The target is the cell envelope integrity protein TolA from Klebsiella aerogenes.

Target sequence: MLLLFASLPSSKPSSRATYARQIMTAIRAKMPDSVEYPGQTCRIRLSLQRDGTVNSATVEKGDEELCNTVVAAFMQADIPAAPDDDAYQTFKNTSIDFKA

Starting nanobody, numbered sequentially along its chain: QVQLQESGGGLVQAGGSLRLSCAASGGTLSDYDTAWFRQAPGKAREFAAGIDVIRNSADYEDSVKGRFTISRDNAKNTMYLQMNSLKPEDTAVYYCAAAPADDFFSPANEFLWEYWGKGTQVTVSS

Structure prediction before any mutation:
Amino acid sequence: MLLLFASLPSSKPSSRATYARQIMTAIRAKMPDSVEYPGQTCRIRLSLQRDGTVNSATVEKGDEELCNTVVAAFMQADIPAAPDDDAYQTFKNTSIDFKA
Amino acid sequence: QVQLQESGGGLVQAGGSLRLSCAASGGTLSDYDTAWFRQAPGKAREFAAGIDVIRNSADYEDSVKGRFTISRDNAKNTMYLQMNSLKPEDTAVYYCAAAPADDFFSPANEFLWEYWGKGTQVTVSS
């Protein structure tokens, strides 16, 4: 049995997907509990440091109520450090779409 | 870990129909958000259709609304994409994808999707 198939990516989550979940968890922790924004969307331009510090989270487009809440959540979130350079390069400056 | 396998791709005349299948193993698809992405030659891979488990709803990219229908057979642990009224611009490699259920990120975010199939080619001739 050779278990050195760590380079078989098709059945293995990418570091960027794993990190996206960590970011989502951190954001959710700072969001209201109830769904008060049915049908609203928001696109955020995120700039993130390797250590997880948010440089900026600005609205690119979307519904004002959801967008204001998401921006506030980013400013309060405890985002962990990026696990590797691929995750960091993905999130150092990226657009993220939210849907309530 | 979840493994996904697409099938049903092929060559079809414009106006025709095709049904793609995505069989899953190593996990129960009904616990996951699932989606079809497609990558046309020379373009980025883009969202086409998805199932939101928490909202029990489907989302579609505007260019496929009314022509494509995403569905799931939980007994077979398989997701489907019924593609009708096919156009040459639908020519692409189609990928199925899965991610833990999520009620907040838009499915259009490609980085969201943890598990991917290898893709199946769909070619629509004029």

All structures and binding effects described here are computed predictions, not measurements.

## Trial 1: W113Y

What happens when W113Y puts a smaller aromatic ring in the binder's CDR3 loop? Predicted binding is stronger, and this design becomes the parent, the running best on which replacements are made. W113 only grazes target A17, and tyrosine has no steady contact. Elsewhere, binder Y115 leaves target P13, while binder D52 gains a salt bridge to target K99 and binder R55 settles against that lysine. The benefit may therefore be indirect.

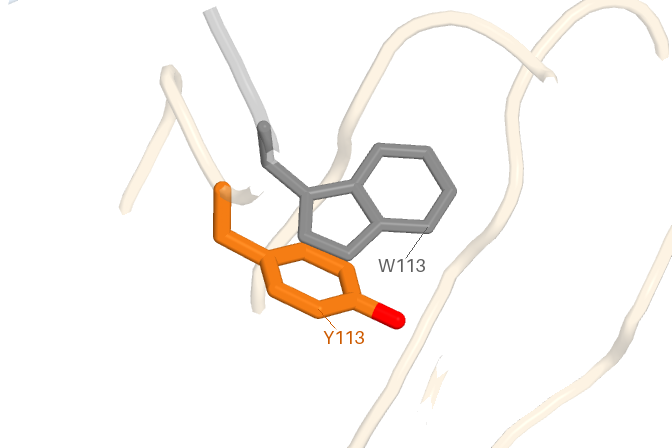
W113Y, with the old side chain gray and the new one orange; target residues are blue in close-ups, but none is near enough here. The close-ups each come from a single predicted structure, whose polar contacts are dashed; the text goes by what most predictions agree on, which may be fewer bonds.

## Trial 2: F104Y

How does the design respond to an added hydroxyl, F104Y in CDR3? Predicted binding is essentially unchanged, so the parent stays. F104 rests against target M24, I27, M31 and F98 and forms a backbone hydrogen bond with target K99. The more polar tyrosine trades these for contact with target R28. The contacts do not explain why this costs so little.

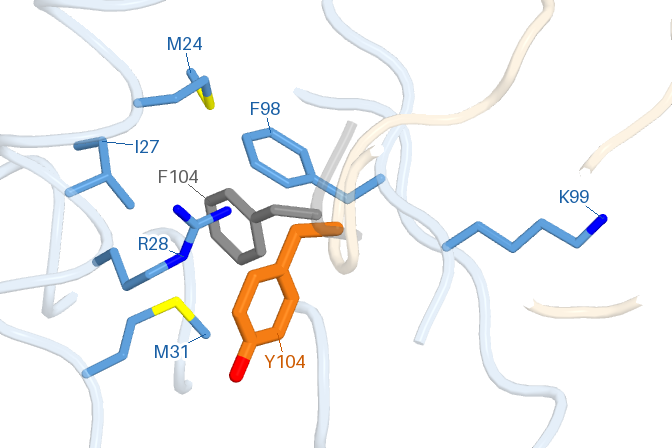
F104Y with target M24, I27, R28, M31, F98 and K99.

## Trial 3: S106E

What does a longer, acidic side chain do in the CDR3 replacement S106E? It is predicted to weaken binding and is dropped. Glutamate keeps serine's backbone hydrogen bond and contact with target D97, and also reaches target F98 and K99. Placing an acid beside D97 may outweigh that extra contact. Binder E114 also loses touch with target P13.

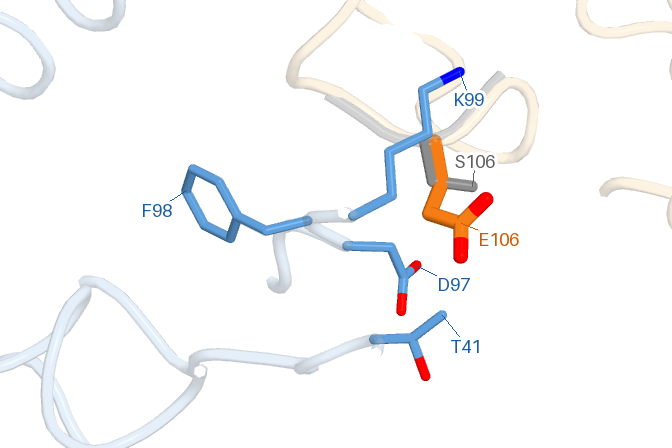
S106E with target T41, D97, F98 and K99.

## Trial 4: F111Y

And what of a hydroxyl farther along CDR3, in F111Y? The modelled interface deteriorates, and phenylalanine stays. Both rings lie against target A20, F91 and I96, so the hydroxyl may be poorly accommodated in these nonpolar surroundings. Elsewhere, binder L112 gains a backbone hydrogen bond to target R21, while binder E114 leaves target A17.

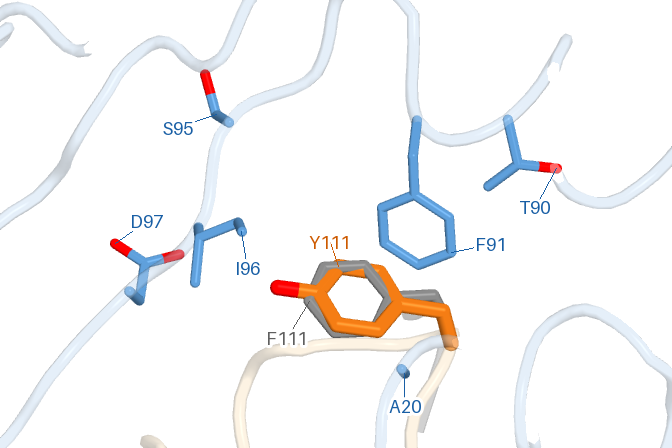
F111Y among target residues including A20, F91 and I96.

## Trial 5: F111G

What follows when F111G removes that side chain altogether? Predicted binding is much weaker, and the parent stands. The variant cannot be placed reliably on the target, so there are no new contacts to inspect. Glycine presumably leaves the space against target A20, F91 and I96 empty, and may also loosen the loop.

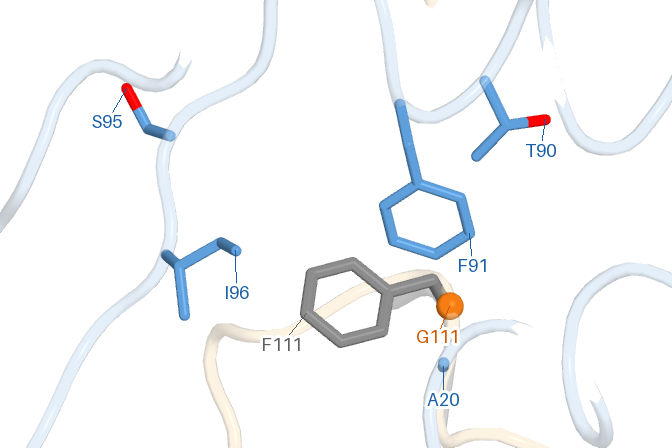
F111G with target A20, T90, F91, S95 and I96.

## Trial 6: F111V, E114Q and Y115Q

How do the CDR3 replacements F111V, E114Q and Y115Q fare together? Predicted binding is reduced, and none is kept. Valine still meets target A20 and F91 but falls short of I96. Binder Q114 retains target P13 while losing target A17 and the salt bridge to R21, which requires a negative charge. Binder position 115 has no steady contact either way. Lost nonpolar contact and lost charge pairing are both plausible causes, but this trial cannot separate them.

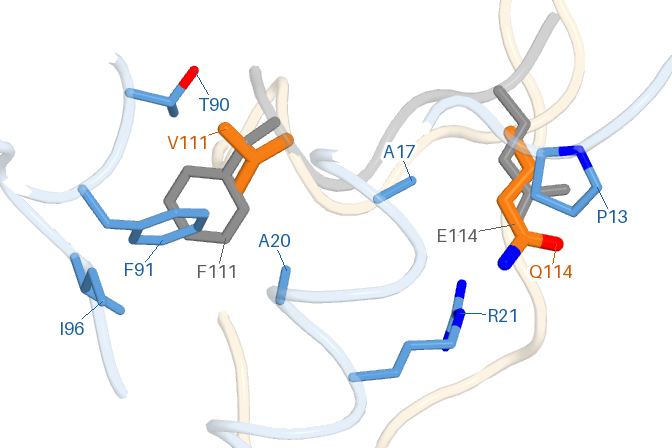
F111V and E114Q with target residues including P13, A17, A20, R21, F91 and I96.

## Trial 7: P100K, D103L and E114Y

What if P100K, D103L and E114Y make CDR3 less negative? Predicted binding is weaker, and the parent remains. Binder D103 and E114 form salt bridges with target R28 and R21, respectively. In their place, leucine merely brushes target K99, while tyrosine lies against R21 and hydrogen bonds to it. Binder position 100 loses its faint contact with R21, and binder F104 exchanges target I27 and F98 for V35. The missing salt bridges may matter, though no replacement is isolated.

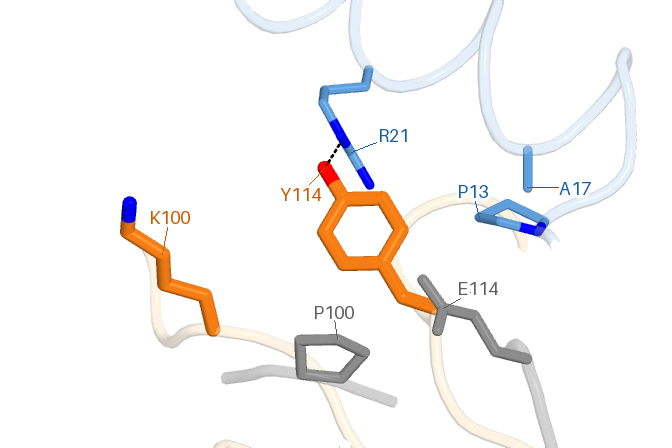
E114Y and P100K with target P13, A17 and R21.

## Trial 8: Y115F

What comes of removing a hydroxyl at the end of CDR3 with Y115F? Predicted binding stays about the same, and the replacement is not adopted. Neither ring holds a steady contact with the target, so the hydroxyl probably contributes little to the interface.

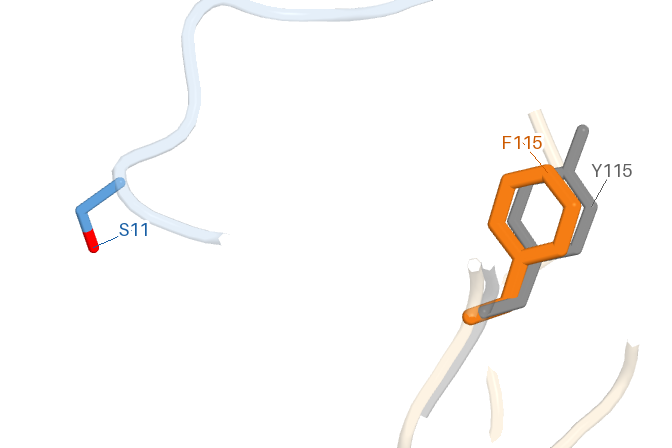
Y115F with target S11.

## Trial 9: F104L

How does a branched side chain compare with a ring in the CDR3 replacement F104L? The modelled interface improves, giving a new parent. Leucine keeps target M24, M31 and F98, along with the backbone hydrogen bond to K99. Contact with target I27 disappears, as does that between binder E114 and target A17. Leucine may fit this methionine-rich surface more comfortably, although the contacts alone do not show why.

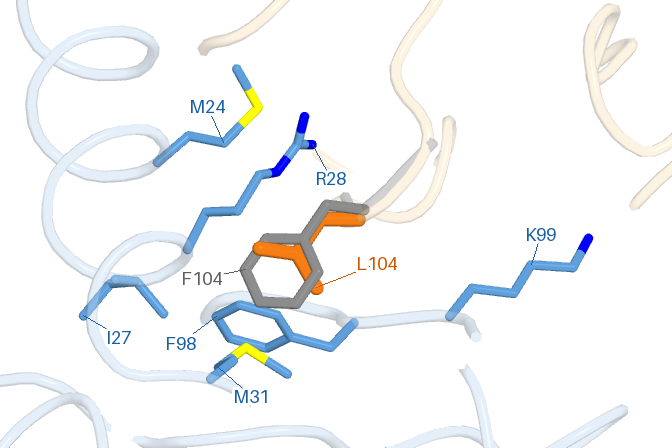
F104L with target M24, I27, R28, M31, F98 and K99.

## Trial 10: Y32S, L104P and N109K

What results from combining Y32S in CDR1 with L104P and N109K in CDR3? Predicted binding is greatly reduced, and all are discarded. No dependable bound arrangement emerges. In the parent, binder Y32 has no steady contact, but L104 and N109 hydrogen bond to the backbone of target K99 and D97, respectively. Proline lacks an amide hydrogen and restricts the backbone, while lysine cannot reproduce asparagine's short amide. Either could disturb pairing with this target strand.

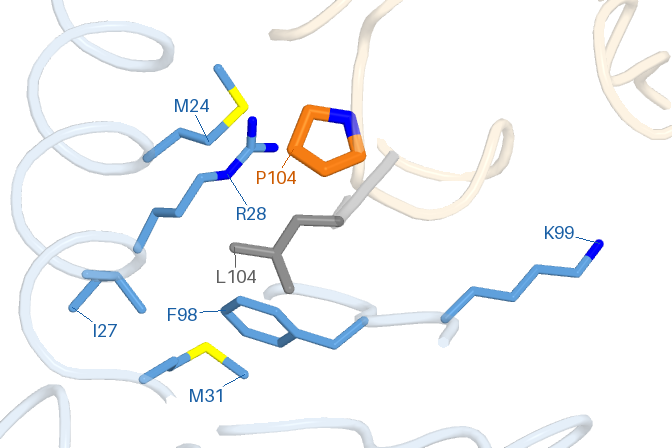
L104P laid onto the parent's pose, with target M24, I27, R28, M31, F98 and K99.

## Trial 11: N109D

What happens when N109D changes charge but hardly changes shape in CDR3? Predicted binding is weaker, so asparagine stays. Aspartate preserves the contact with target D97 and the hydrogen bond to its backbone, but brings two negative charges close together. Repulsion is a likely cost. Binder S57 also loses a hydrogen bond to target K99, and new contacts from binder P100 and L112 to target R21 evidently do not compensate.

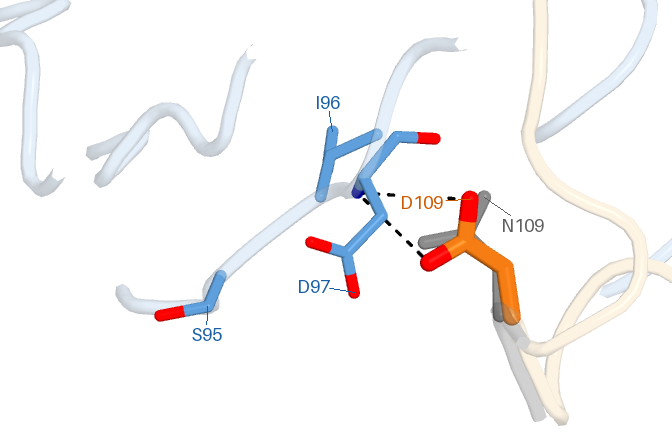
N109D with target S95, I96 and D97.

## Trial 12: N109R

What about the opposite charge, N109R? The modelled interface deteriorates sharply, and the parent is retained. Arginine leaves target D97 and hydrogen bonds to T94 and S95 instead. CDR3 gains some contacts elsewhere, but in CDR2, D52 loses its salt bridge and S57 its hydrogen bond to target K99, and binder R55 loses its bond to the backbone of target A100. Since both charges fare poorly, position 109 seems to suit a short, neutral amide.

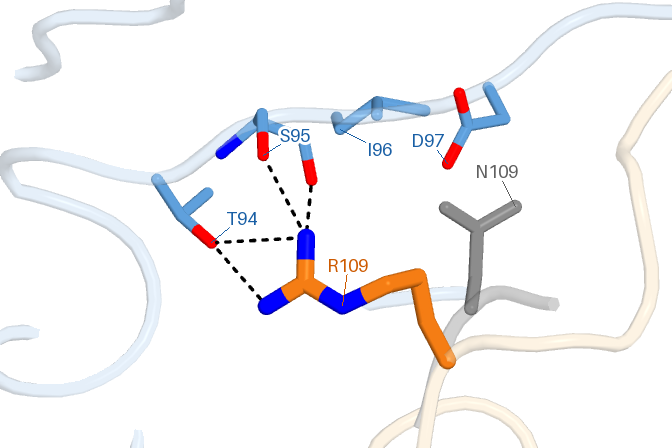
N109R with target T94, S95, I96 and D97.

## Trial 13: D31Y

What does the binder's CDR1 replacement D31Y bring? It leaves predicted binding effectively unchanged and is not carried forward. Neither aspartate nor tyrosine engages the target steadily, which probably explains why so large a chemical change has so little effect.

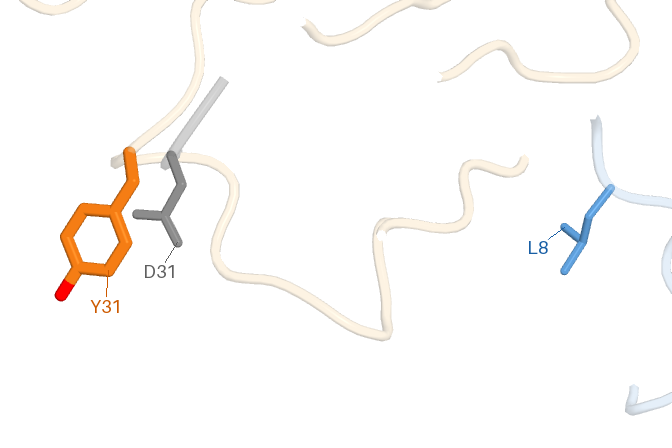
D31Y with target L8.

## Trial 14: G26E, R55S and N109T

How does the design respond to G26E in CDR1, R55S in CDR2 and N109T in CDR3? The set is predicted to weaken binding greatly and is dropped. Binder position 26 has no steady contact before or after. Serine loses R55's hydrogen bonds to the backbone of target K99 and A100, while threonine only skims target D97, without N109's hydrogen bond. Binder S57 and D59 also release K99. Several links to one strand vanish together, which may explain the size of the loss without singling out a replacement.

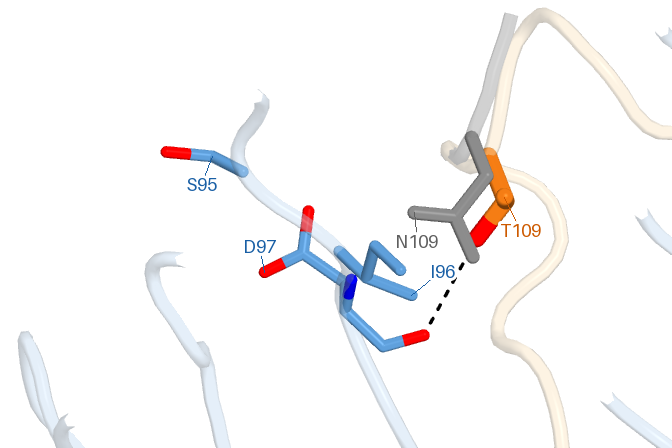
N109T with target S95, I96 and D97.

## Trial 15: S57D, P100G and F111L

Where does S57D in CDR2 lead when joined by P100G and F111L in CDR3? Predicted binding is reduced, leaving the parent in place. Aspartate turns a hydrogen bond with target K99 into a salt bridge, and glycine, like proline, only grazes target R21. Leucine keeps target F91 and gains T90 but loses A20 and I96. Among other shifts, binder L104 leaves target M24. Disturbed nonpolar contacts may outweigh the new charge pair, though the individual effects are unknown.

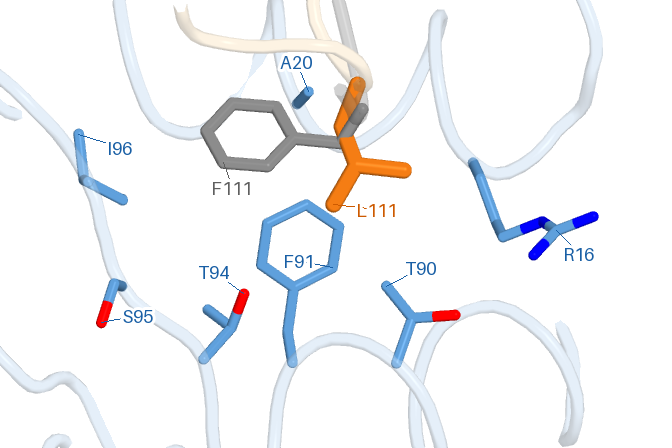
F111L among target residues including A20, T90, F91 and I96.

## Trial 16: Y115T

What happens when Y115T exchanges a CDR3 ring for a small polar side chain? Predicted binding holds about level, and the parent stays. Neither residue has a lasting target contact, although binder E114 regains target A17. Together with Y115F, this suggests a tolerant position.

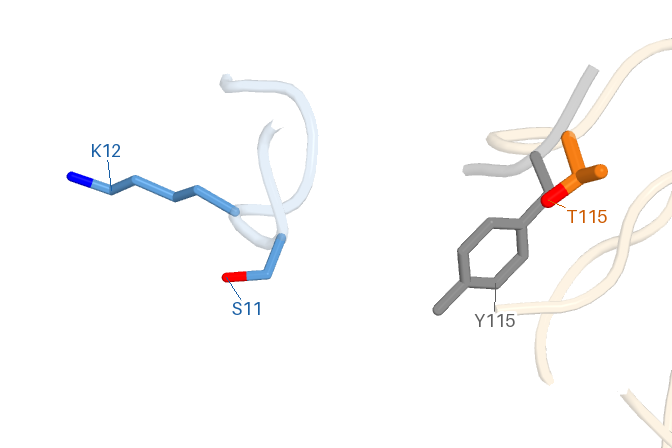
Y115T with target S11 and K12.

## Trial 17: F105L

How does leucine fare in the CDR3 replacement F105L? Predicted binding is much stronger, and the variant becomes the parent. Phenylalanine touches target A20, M24, I96 and F98, whereas leucine keeps only M24 and F98. Meanwhile, binder L104 gains contact with target R28. A smaller side chain may let the loop seat better between helix and strand, but the contacts do not account for so large a gain.

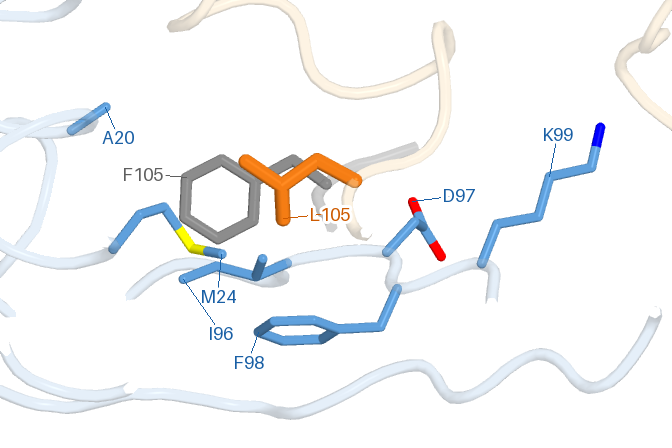
F105L with target A20, M24, I96, D97, F98 and K99.

## Trial 18: P100I, D103S and E110D

What do P100I, D103S and E110D do together in CDR3? They are predicted to strengthen binding, and all are kept. Binder E110 scarcely meets target R16, whereas the shorter aspartate forms a salt bridge with it. Serine replaces D103's salt bridge to target R28 with a hydrogen bond, and isoleucine, like proline, just brushes target R21. Binder D102 gains target M24, binder E114 gains target A17, and binder L104 trades target F98 for V35. The new salt bridge may help, but the credit belongs to the set.

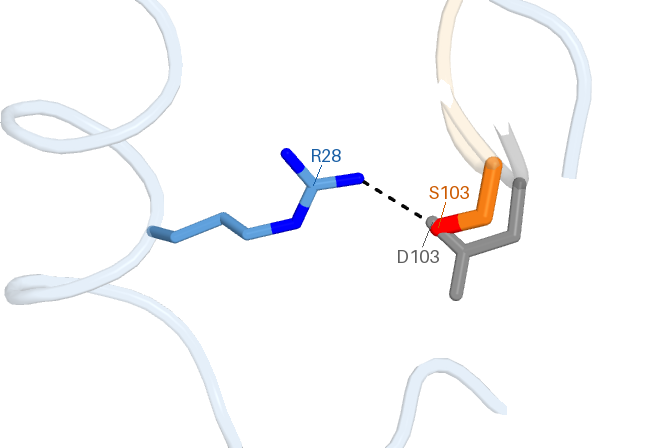
D103S with target R28.

## What the predictions favor

The best design carries W113Y, F104L, F105L, P100I, D103S and E110D. Its interface is modelled with confidence, and its predicted binding is far stronger than that of the starting nanobody.

Final sequence: QVQLQESGGGLVQAGGSLRLSCAASGGTLSDYDTAWFRQAPGKAREFAAGIDVIRNSADYEDSVKGRFTISRDNAKNTMYLQMNSLKPEDTAVYYCAAAIADSLLSPANDFLYEYWGKGTQVTVSS

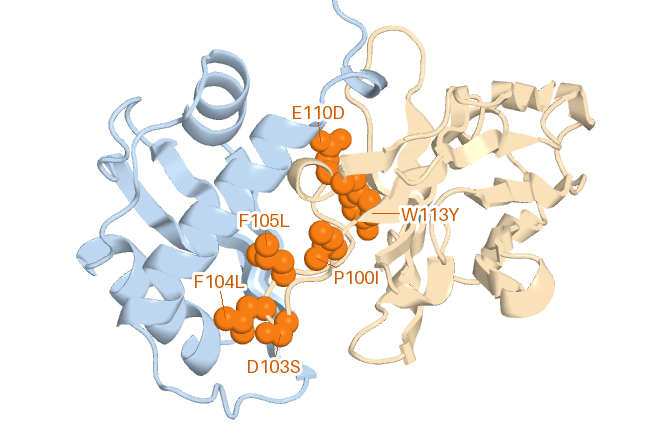
The final complex, with the target pale blue, the binder pale orange and side chains that differ from the start as orange spheres.

So what does TolA want from a binder? The predictions favor nonpolar CDR3 side chains of particular shapes. Leucine is preferred to phenylalanine at binder positions 104 and 105, around target M24, M31 and F98. At binder position 111, against target A20, F91 and I96, phenylalanine beats tyrosine and glycine, and the combinations containing valine or leucine also fall behind.

Along the target strand from D97 to A100, the favored design keeps hydrogen bonds through the backbones of binder L104 and S106 and through binder N109 and R55. Around these, binder acids meet target bases: D52 and D59 pair with K99, D102 with R28, D110 with R16 and E114 with R21. Binder positions 31 and 115 appear tolerant.

The predictions argue against acids at binder positions 106 and 109, beside target D97, against arginine at 109, and against stripping away the ring at 111. Combinations that remove hydrogen bonds to the strand also fare badly. Extra contacts alone are a poor guide, since both favored leucines touched fewer target residues, when introduced, than the rings they replaced.